Editing a nanobody against a bacterial DUF222 domain-containing protein

The target is a bacterial DUF222 domain-containing protein: MSQTAPVAPSTDSVRAWYDQALVEDAMVYDITREAATVLSSLLLTRMSEATDDGAREHWAARRRLVKQQTKALDPADRAGLIAQQQAWVHEAQALTDLPLT

The starting binder is a nanobody, numbered sequentially rather than by an antibody scheme: QVQLVESGGGLVQPGGSLRLSCAASGFLVDLLTLNWVRQPPGKGLEWVSAITASEGRAYYADSVEGRFTIIRDNDKKMVYLQMTSLKTEDTAVYYCARVAGFDTSRDSFRLDPEGQGTQVTVSS

Folding the sequences together gives this model.
Amino acid sequence: MSQTAPVAPSTDSVRAWYDQALVEDAMVYDITREAATVLSSLLLTRMSEATDDGAREHWAARRRLVKQQTKALDPADRAGLIAQQQAWVHEAQALTDLPLT
Amino acid sequence: QVQLVESGGGLVQPGGSLRLSCAASGFLVDLLTLNWVRQPPGKGLEWVSAITASEGRAYYADSVEGRFTIIRDNDKKMVYLQMTSLKTEDTAVYYCARVAGFDTSRDSFRLDPEGQGTQVTVSS
Repeated sequence: MSQTAPVAPSTDSVRAWYDQALVEDAMVYDITREAATVLSSLLLTRMSEATDDGAREHWAARRRLVKQQTKALDPADRAGLIAQQQAWVHEAQALTDLPLT
Repeated sequence: QVQLVESGGGLVQPGGSLRLSCAASGFLVDLLTLNWVRQPPGKGLEWVSAITASEGRAYYADSVEGRFTIIRDNDKKMVYLQMTSLKTEDTAVYYCARVAGFDTSRDSFRLDPEGQGTQVTVSS
């Protein structure tokens, strides 16, 4: 499929994919850890905006689990890294969709 | 939410140098891996380079390794692609993009280019 226009297209008409030969365990590991960092930042926001100690502790406990899971990552386990990255991205998306009340 | 604006493209001779810029803004953009991708004439997008946020690790496609350098400046919210030893096959529109997620059906990460891109033409 060819995209040849010199005028910049909308983001809907353009997608790119990593070459899997270039995305080895180290790069996959870095991308996975970044998903944890993003999720941890979202959880921190939830903690800082919580108005009730129970809610704040809920988010704090989730954040501690993410830290623990990050320490447990195996850089050589590509399938495990991808699975964990997908789970963290899914949780981060769910938090983005959840109202801050 | 995340906005990425590319600039710095132009016409250069083979063997020449050029530096592309990507101005990044938006919620949590400082925490995201940012990428350069390119679209050669008549072809699909191909990944060029990535730089992580926290550790600043740089990654390159084999075709550009040793010739291109990706640089990140979080204070200015900029990512650069320093290109040297340019070849005619480097001719493309260059975009910066973030990692959107892993697509299991493609066995590959998906990238979200959001800007207009910047044209690089390498020609005698």

All structures and binding outcomes here are computer predictions, not measurements.

True or false: editing the binder from F to Y at position 109 changes binding very little. False; predicted binding improves. F109 lies against target Y18, V23 and I31. Y109 keeps V23 and I31, reaches Q20 and forms a backbone-to-backbone hydrogen bond with Y18, so the tyrosine may seat this loop better. The edited design becomes the template, the best so far, on which the next step builds.

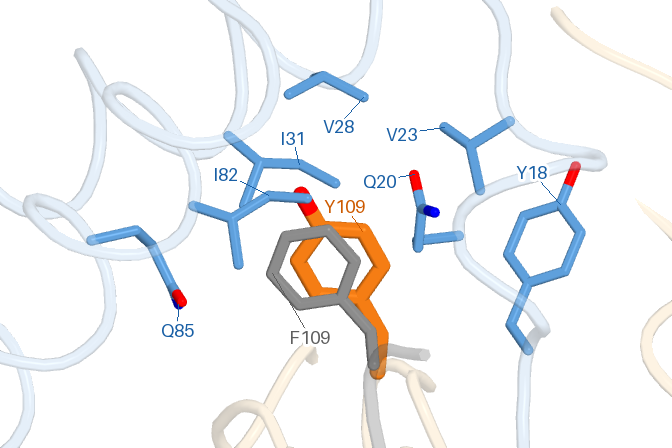
F to Y at position 109, with the old side chain gray, the new one orange and target residues, including Y18, Q20, V23 and I31, blue. Here and below, any dashes link polar atoms that lie close in one sampled model; a bond that most other predictions lack is treated as absent in the text.

Would D to L at position 103 tighten or loosen the template's grip on the target? Loosen it greatly, the prediction says. D103 rests against target W17, whereas leucine finds no steady partner. The binder shifts, and its V37 and L45 leave target A16. A larger hydrophobic side chain appears to offer nothing here, and D103 stays.

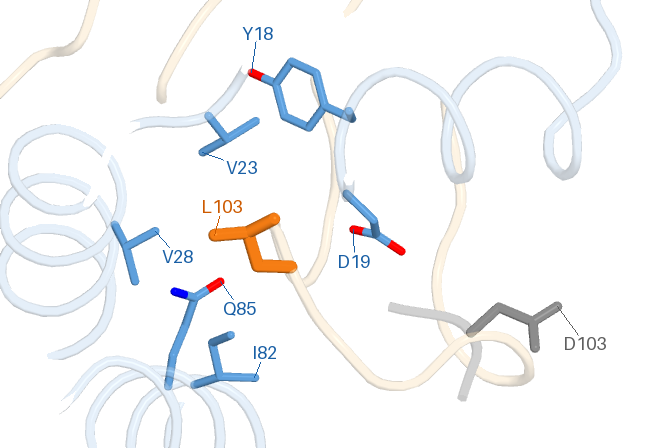
D to L at position 103, with the old binder laid onto the new pose, near target Y18, D19, V23 and I82.

What is the expected binding outcome of Y to V at position 109? Probably diminished binding. Valine preserves the backbone bond to target Y18 but gives up Q20, V23 and I31, presumably because it is too short to fill the ring's place. Binder F102 picks up contacts, including target I31, without making up the loss. The template keeps Y109.

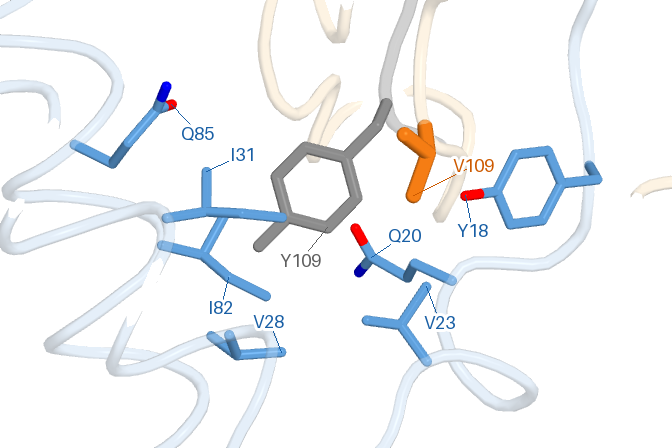
Y to V at position 109, among target Y18, Q20, V23 and I31.

Would T to P at position 33, with L to F at position 111, likely compromise the binder's hold? Yes, a weaker hold is predicted. T33 hydrogen-bonds to target E34 through both backbone and side chain, while proline, with no amide hydrogen or hydroxyl, only grazes it. F111 meets target Y18 but loses L111's backbone bond to A16, and the binder moves. Either loss could be responsible, and both edits are dropped.

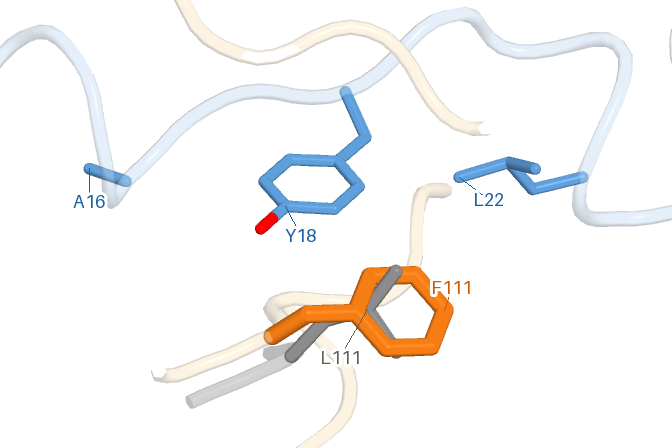
L to F at position 111, beside target A16, Y18 and L22.

Would you expect R to L at position 110 to loosen the hold? No, the predicted hold is about the same. Both side chains lie against target R15 and W17. Leucine removes a positive charge close to R15 with no evident benefit, suggesting that the repulsion costs little. R110 remains.

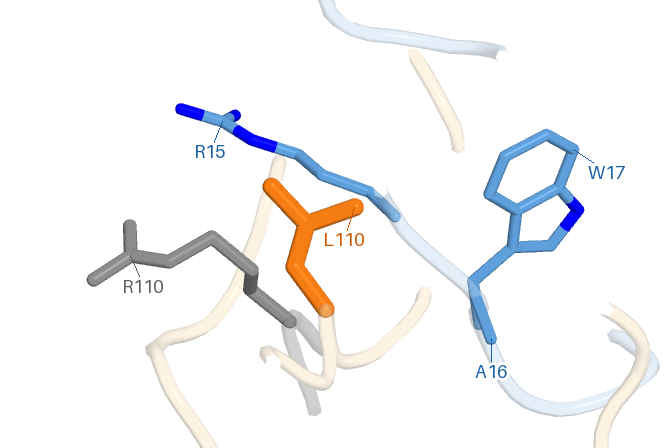
R to L at position 110, alongside target R15, A16 and W17.

True or false: Y to R at position 59, with V to W at position 99, changes binding very little. True, as computed. R59 keeps the tyrosine's contact with target M27, trades E24 for A26 and forms a salt bridge with D30. W99 adds target M27 to the I31 that valine touches. However, the binder shifts and its L28 leaves target V38 and S41, so gains and losses may cancel. Neither edit is kept from this step.

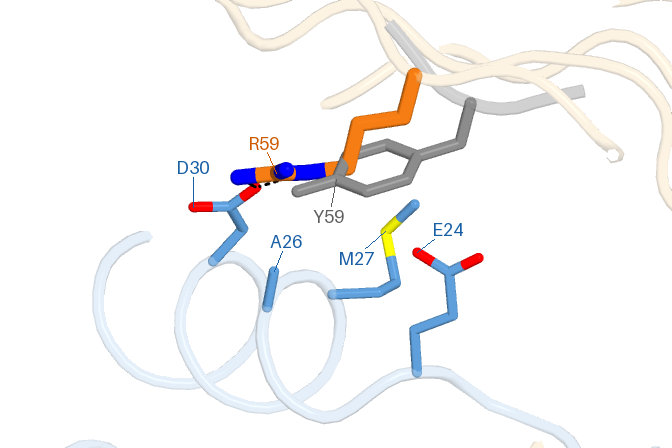
Y to R at position 59, near target E24, A26, M27 and D30.

Would L to H at position 31, with Y to R at position 59, tighten or loosen the grip? Tighten it, in the prediction. Histidine touches target T37 as leucine does. Arginine stays against target M27 and turns the tyrosine's simple contact with E24 into a salt bridge, while binder S54 gains a hydrogen bond to target R33. A positive charge plausibly suits this acidic stretch, but the step cannot divide the credit. Both edits enter the template.

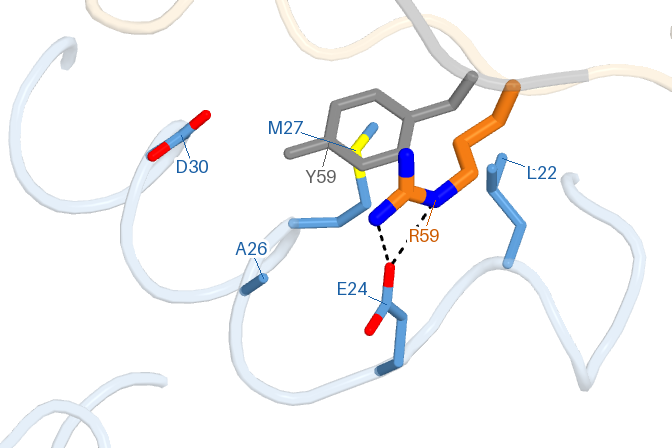
Y to R at position 59, with target L22, E24, M27 and D30.

What is the expected outcome of R to D at position 59 together with R to N at position 110? Probably unchanged binding. D59 loses the salt bridge to target E24 but keeps M27 and hydrogen-bonds to Y18. N110 stays on target W17 and no longer touches the like-charged R15. These changes may offset one another, and the E24 bridge appears replaceable. The template stands.

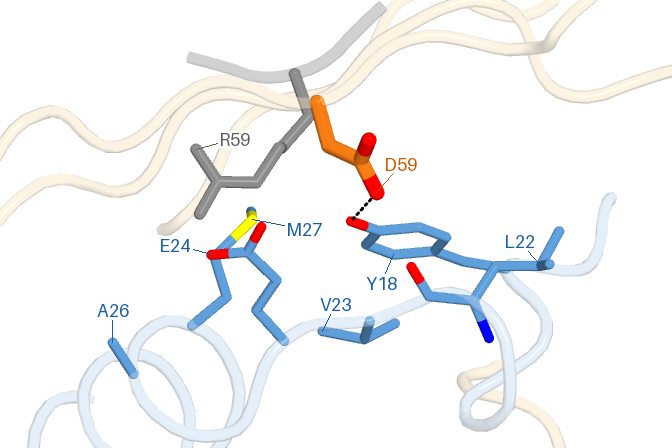
R to D at position 59, near target Y18, E24 and M27.

Would H to A at position 31, with T to H at position 33, likely compromise the hold? Yes, and the predicted loss is large. Alanine still touches target T37. H33 reaches target M27, D30 and I31 and keeps the backbone bond to E34, but threonine's side-chain bond is gone. The binder shifts, breaking the hydrogen bonds from its T52 and A53 to target D30 and E34. Bulk at 33 may be the trouble, though it is not tested alone. Both edits are discarded.

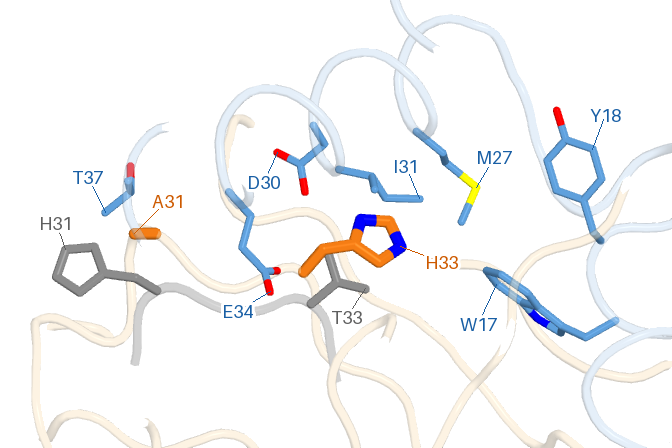
T to H at position 33 and H to A at position 31, facing target M27, D30, I31, E34 and T37.

Would you expect H to L at position 31, with R to I at position 110, to loosen the hold? Yes, the modelled hold loosens. I110 retains the arginine's contacts with target R15 and W17, but the pose changes and L31 only brushes target E34 and T37, where histidine sits against T37. Since position 110 tolerates leucine, the loss of histidine is the likelier cause. Neither edit goes forward.

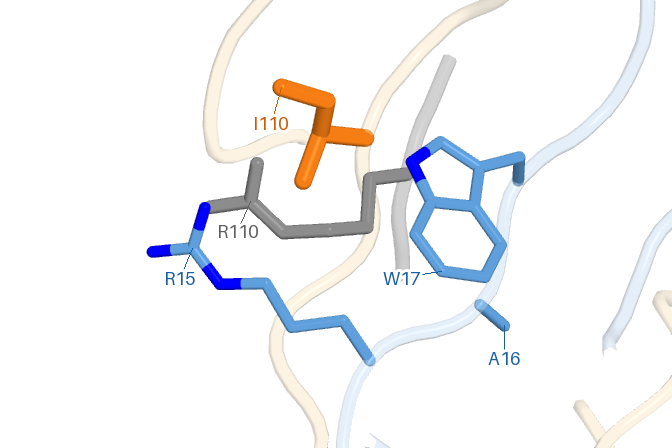
R to I at position 110, beside target R15, A16 and W17.

True or false: compared with the template, A to M at position 50 changes binding very little. False; predicted binding deteriorates. Alanine hardly reaches target M27, while methionine presses against Y18, V23 and M27. Despite some gains elsewhere, binder Y109 loses target V23, and binder E55 loses its salt bridge to target R33. The longer side chain may gain its contacts at the expense of others. A50 stays.

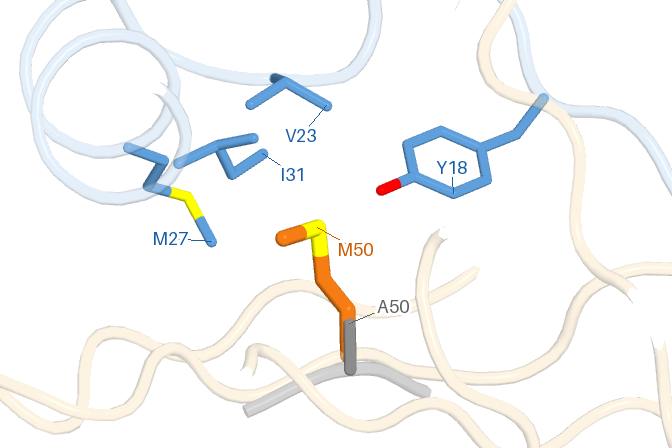
A to M at position 50, among target Y18, V23, M27 and I31.

Would A to G at position 53 tighten or loosen the grip? It is predicted to tighten it. Both residues make a backbone hydrogen bond to target E34, and binder S54 even loses its bond to target R33, so the contacts do not explain the gain. Glycine's flexibility might let the loop sit with less strain. G53 joins the template.

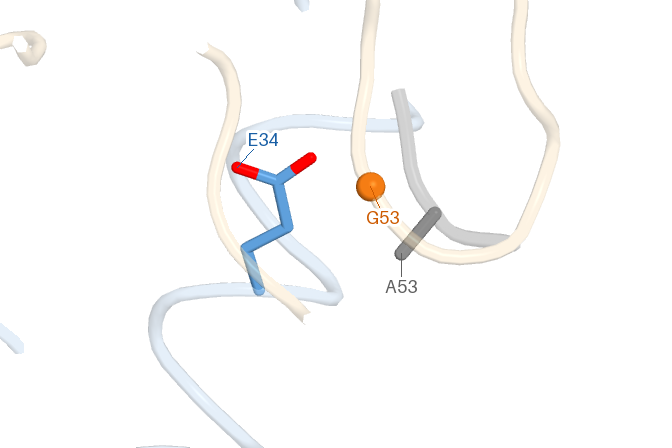
A to G at position 53, next to target E34.

What is the expected binding outcome of F to Y at position 102? Probably weaker binding. F102 rests on target I82 and makes a backbone hydrogen bond to Q86. Tyrosine touches both, and Q20 too, but loses that bond. As the binder shifts, its D107 loses a salt bridge to target R78 and its Y109 a hydrogen bond to target Q85. Even an added hydroxyl seems to unsettle this patch, and F102 is retained.

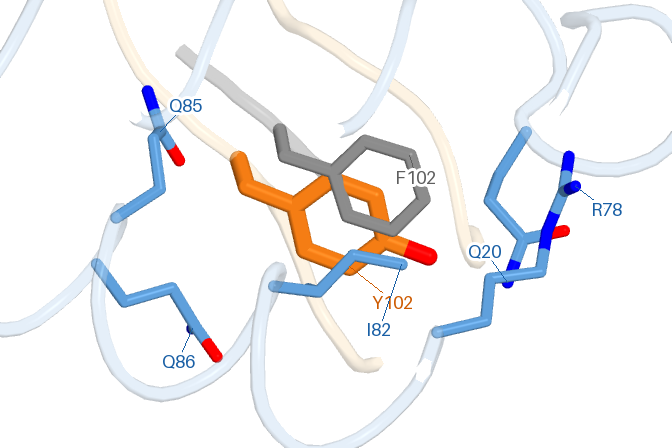
F to Y at position 102, near target Q20, R78, I82, Q85 and Q86.

Would T to L at position 33, with D to S at position 103, likely compromise the hold? Yes, the computed hold weakens. L33 touches target D30 and I31 and keeps the backbone bond to E34, but lacks the hydroxyl for threonine's side-chain bond. S103 loses the aspartate's contact with target W17, and the pose changes. Both losses echo earlier steps, so neither takes the blame alone. The template is unchanged.

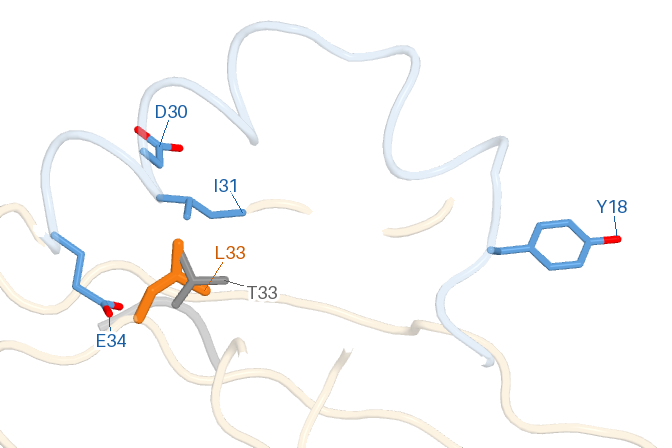
T to L at position 33, facing target Y18, D30, I31 and E34.

Would you expect R to K at position 57, with F to I at position 102, to loosen the hold? Yes, it is predicted to loosen sharply. Lysine keeps the salt bridge to target D30 but not arginine's packing against A26 and M27. I102 still touches target I82 but lacks the backbone bond to Q86. The binder moves, and its T52 and G53 lose their hydrogen bonds to target D30 and E34. Preserving charge and hydrophobicity is apparently not enough, and both edits are dropped.

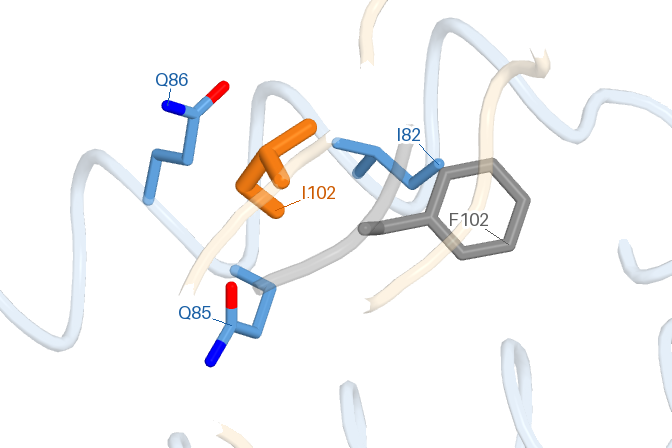
F to I at position 102, with the old binder laid onto the new pose, beside target I82, Q85 and Q86.

True or false: H to L at position 31, on its own, changes binding very little. False; computed binding declines. Leucine keeps target T37 and adds V38, but the binder shifts and its L28 leaves those same residues. This suggests that histidine contributes to the earlier paired gain, perhaps by favoring a better pose. H31 stays.

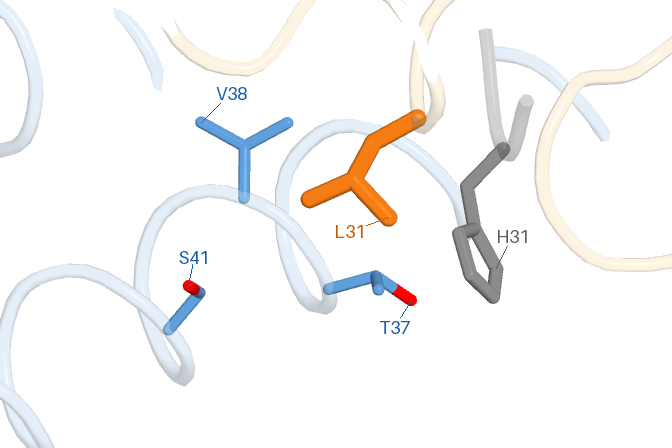
H to L at position 31, against target T37, V38 and S41.

Would R to Y at position 57 tighten or loosen the grip? Loosen it, by a wide predicted margin. Tyrosine covers target A26 and M27 as arginine does, but cannot form the salt bridge with D30. Binder E55 also ends up close to that like-charged aspartate. With the packing preserved, the missing positive charge is the probable cause. The template keeps R57.

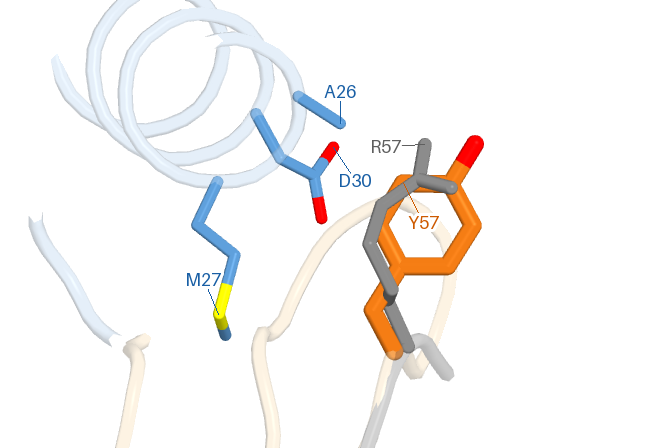
R to Y at position 57, near target A26, M27 and D30.

What is the expected outcome of L to Y at position 32 together with L to Y at position 111? Probably much weaker binding. Y32 settles against target E34 and V38, which leucine only skims. Y111, however, loses both the packing and the backbone bond with target A16, and the pose changes. Phenylalanine at 111 loses the same bond, hinting that rings fit poorly there, though neither is tested alone. Both edits are set aside.

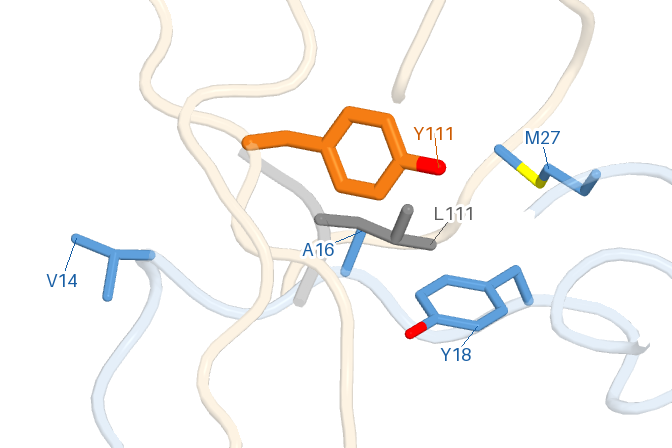
L to Y at position 111, with target V14, A16, Y18 and M27.

Would F to R at position 102 likely compromise the hold? Yes, severely, according to the prediction. Arginine touches target I82 and Q86 but loses the backbone bond to Q86. The binder shifts, again breaking the links from its D107 to target R78 and its Y109 to target Q85. A flexible, charged chain seems a poor substitute for a rigid nonpolar ring, and F102 remains.

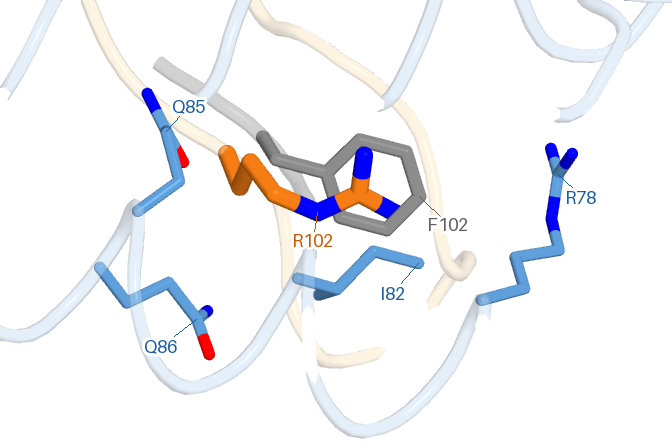
F to R at position 102, near target R78, I82, Q85 and Q86.

The best design overall carries L to H at position 31, A to G at position 53, Y to R at position 59 and F to Y at position 109. It is predicted to bind far better than the start, with a confidently modelled interface.

Its sequence is: QVQLVESGGGLVQPGGSLRLSCAASGFLVDHLTLNWVRQPPGKGLEWVSAITGSEGRARYADSVEGRFTIIRDNDKKMVYLQMTSLKTEDTAVYYCARVAGFDTSRDSYRLDPEGQGTQVTVSS

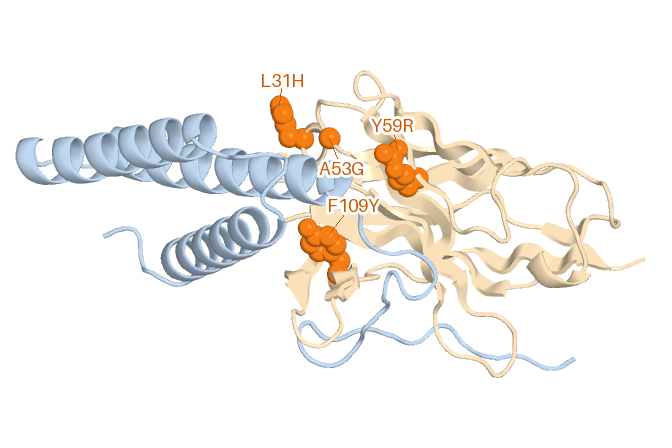
The whole final complex, with the target pale blue, the binder pale orange and the side chains that differ from the start as orange spheres.

Against the target's acidic helical face, the predictions favor hydrogen bonding and well-placed positive charge. Binder T33 and the backbone of a small G53 bond to target E34, binder T52 and R57 engage target D30, and histidine at 31 does better than leucine beside target T37. In the binder's long loop, they favor an unsubstituted phenyl ring at 102 on target I82, tyrosine at 109 spanning target Y18, V23, I31 and Q85, aspartate at 103 by target W17, and leucine at 111 pairing backbones with target A16. Binder positions 59 and 110 appear more forgiving.

The predictions argue against removing the charge at 57, shrinking 109, replacing F102 or D103, and enlarging A50. Less certainly, because the edits come in pairs, they disfavor replacing T33 or putting a ring at 111. Extra contacts at one position tend not to improve predicted binding when they move the binder and break its existing polar bonds.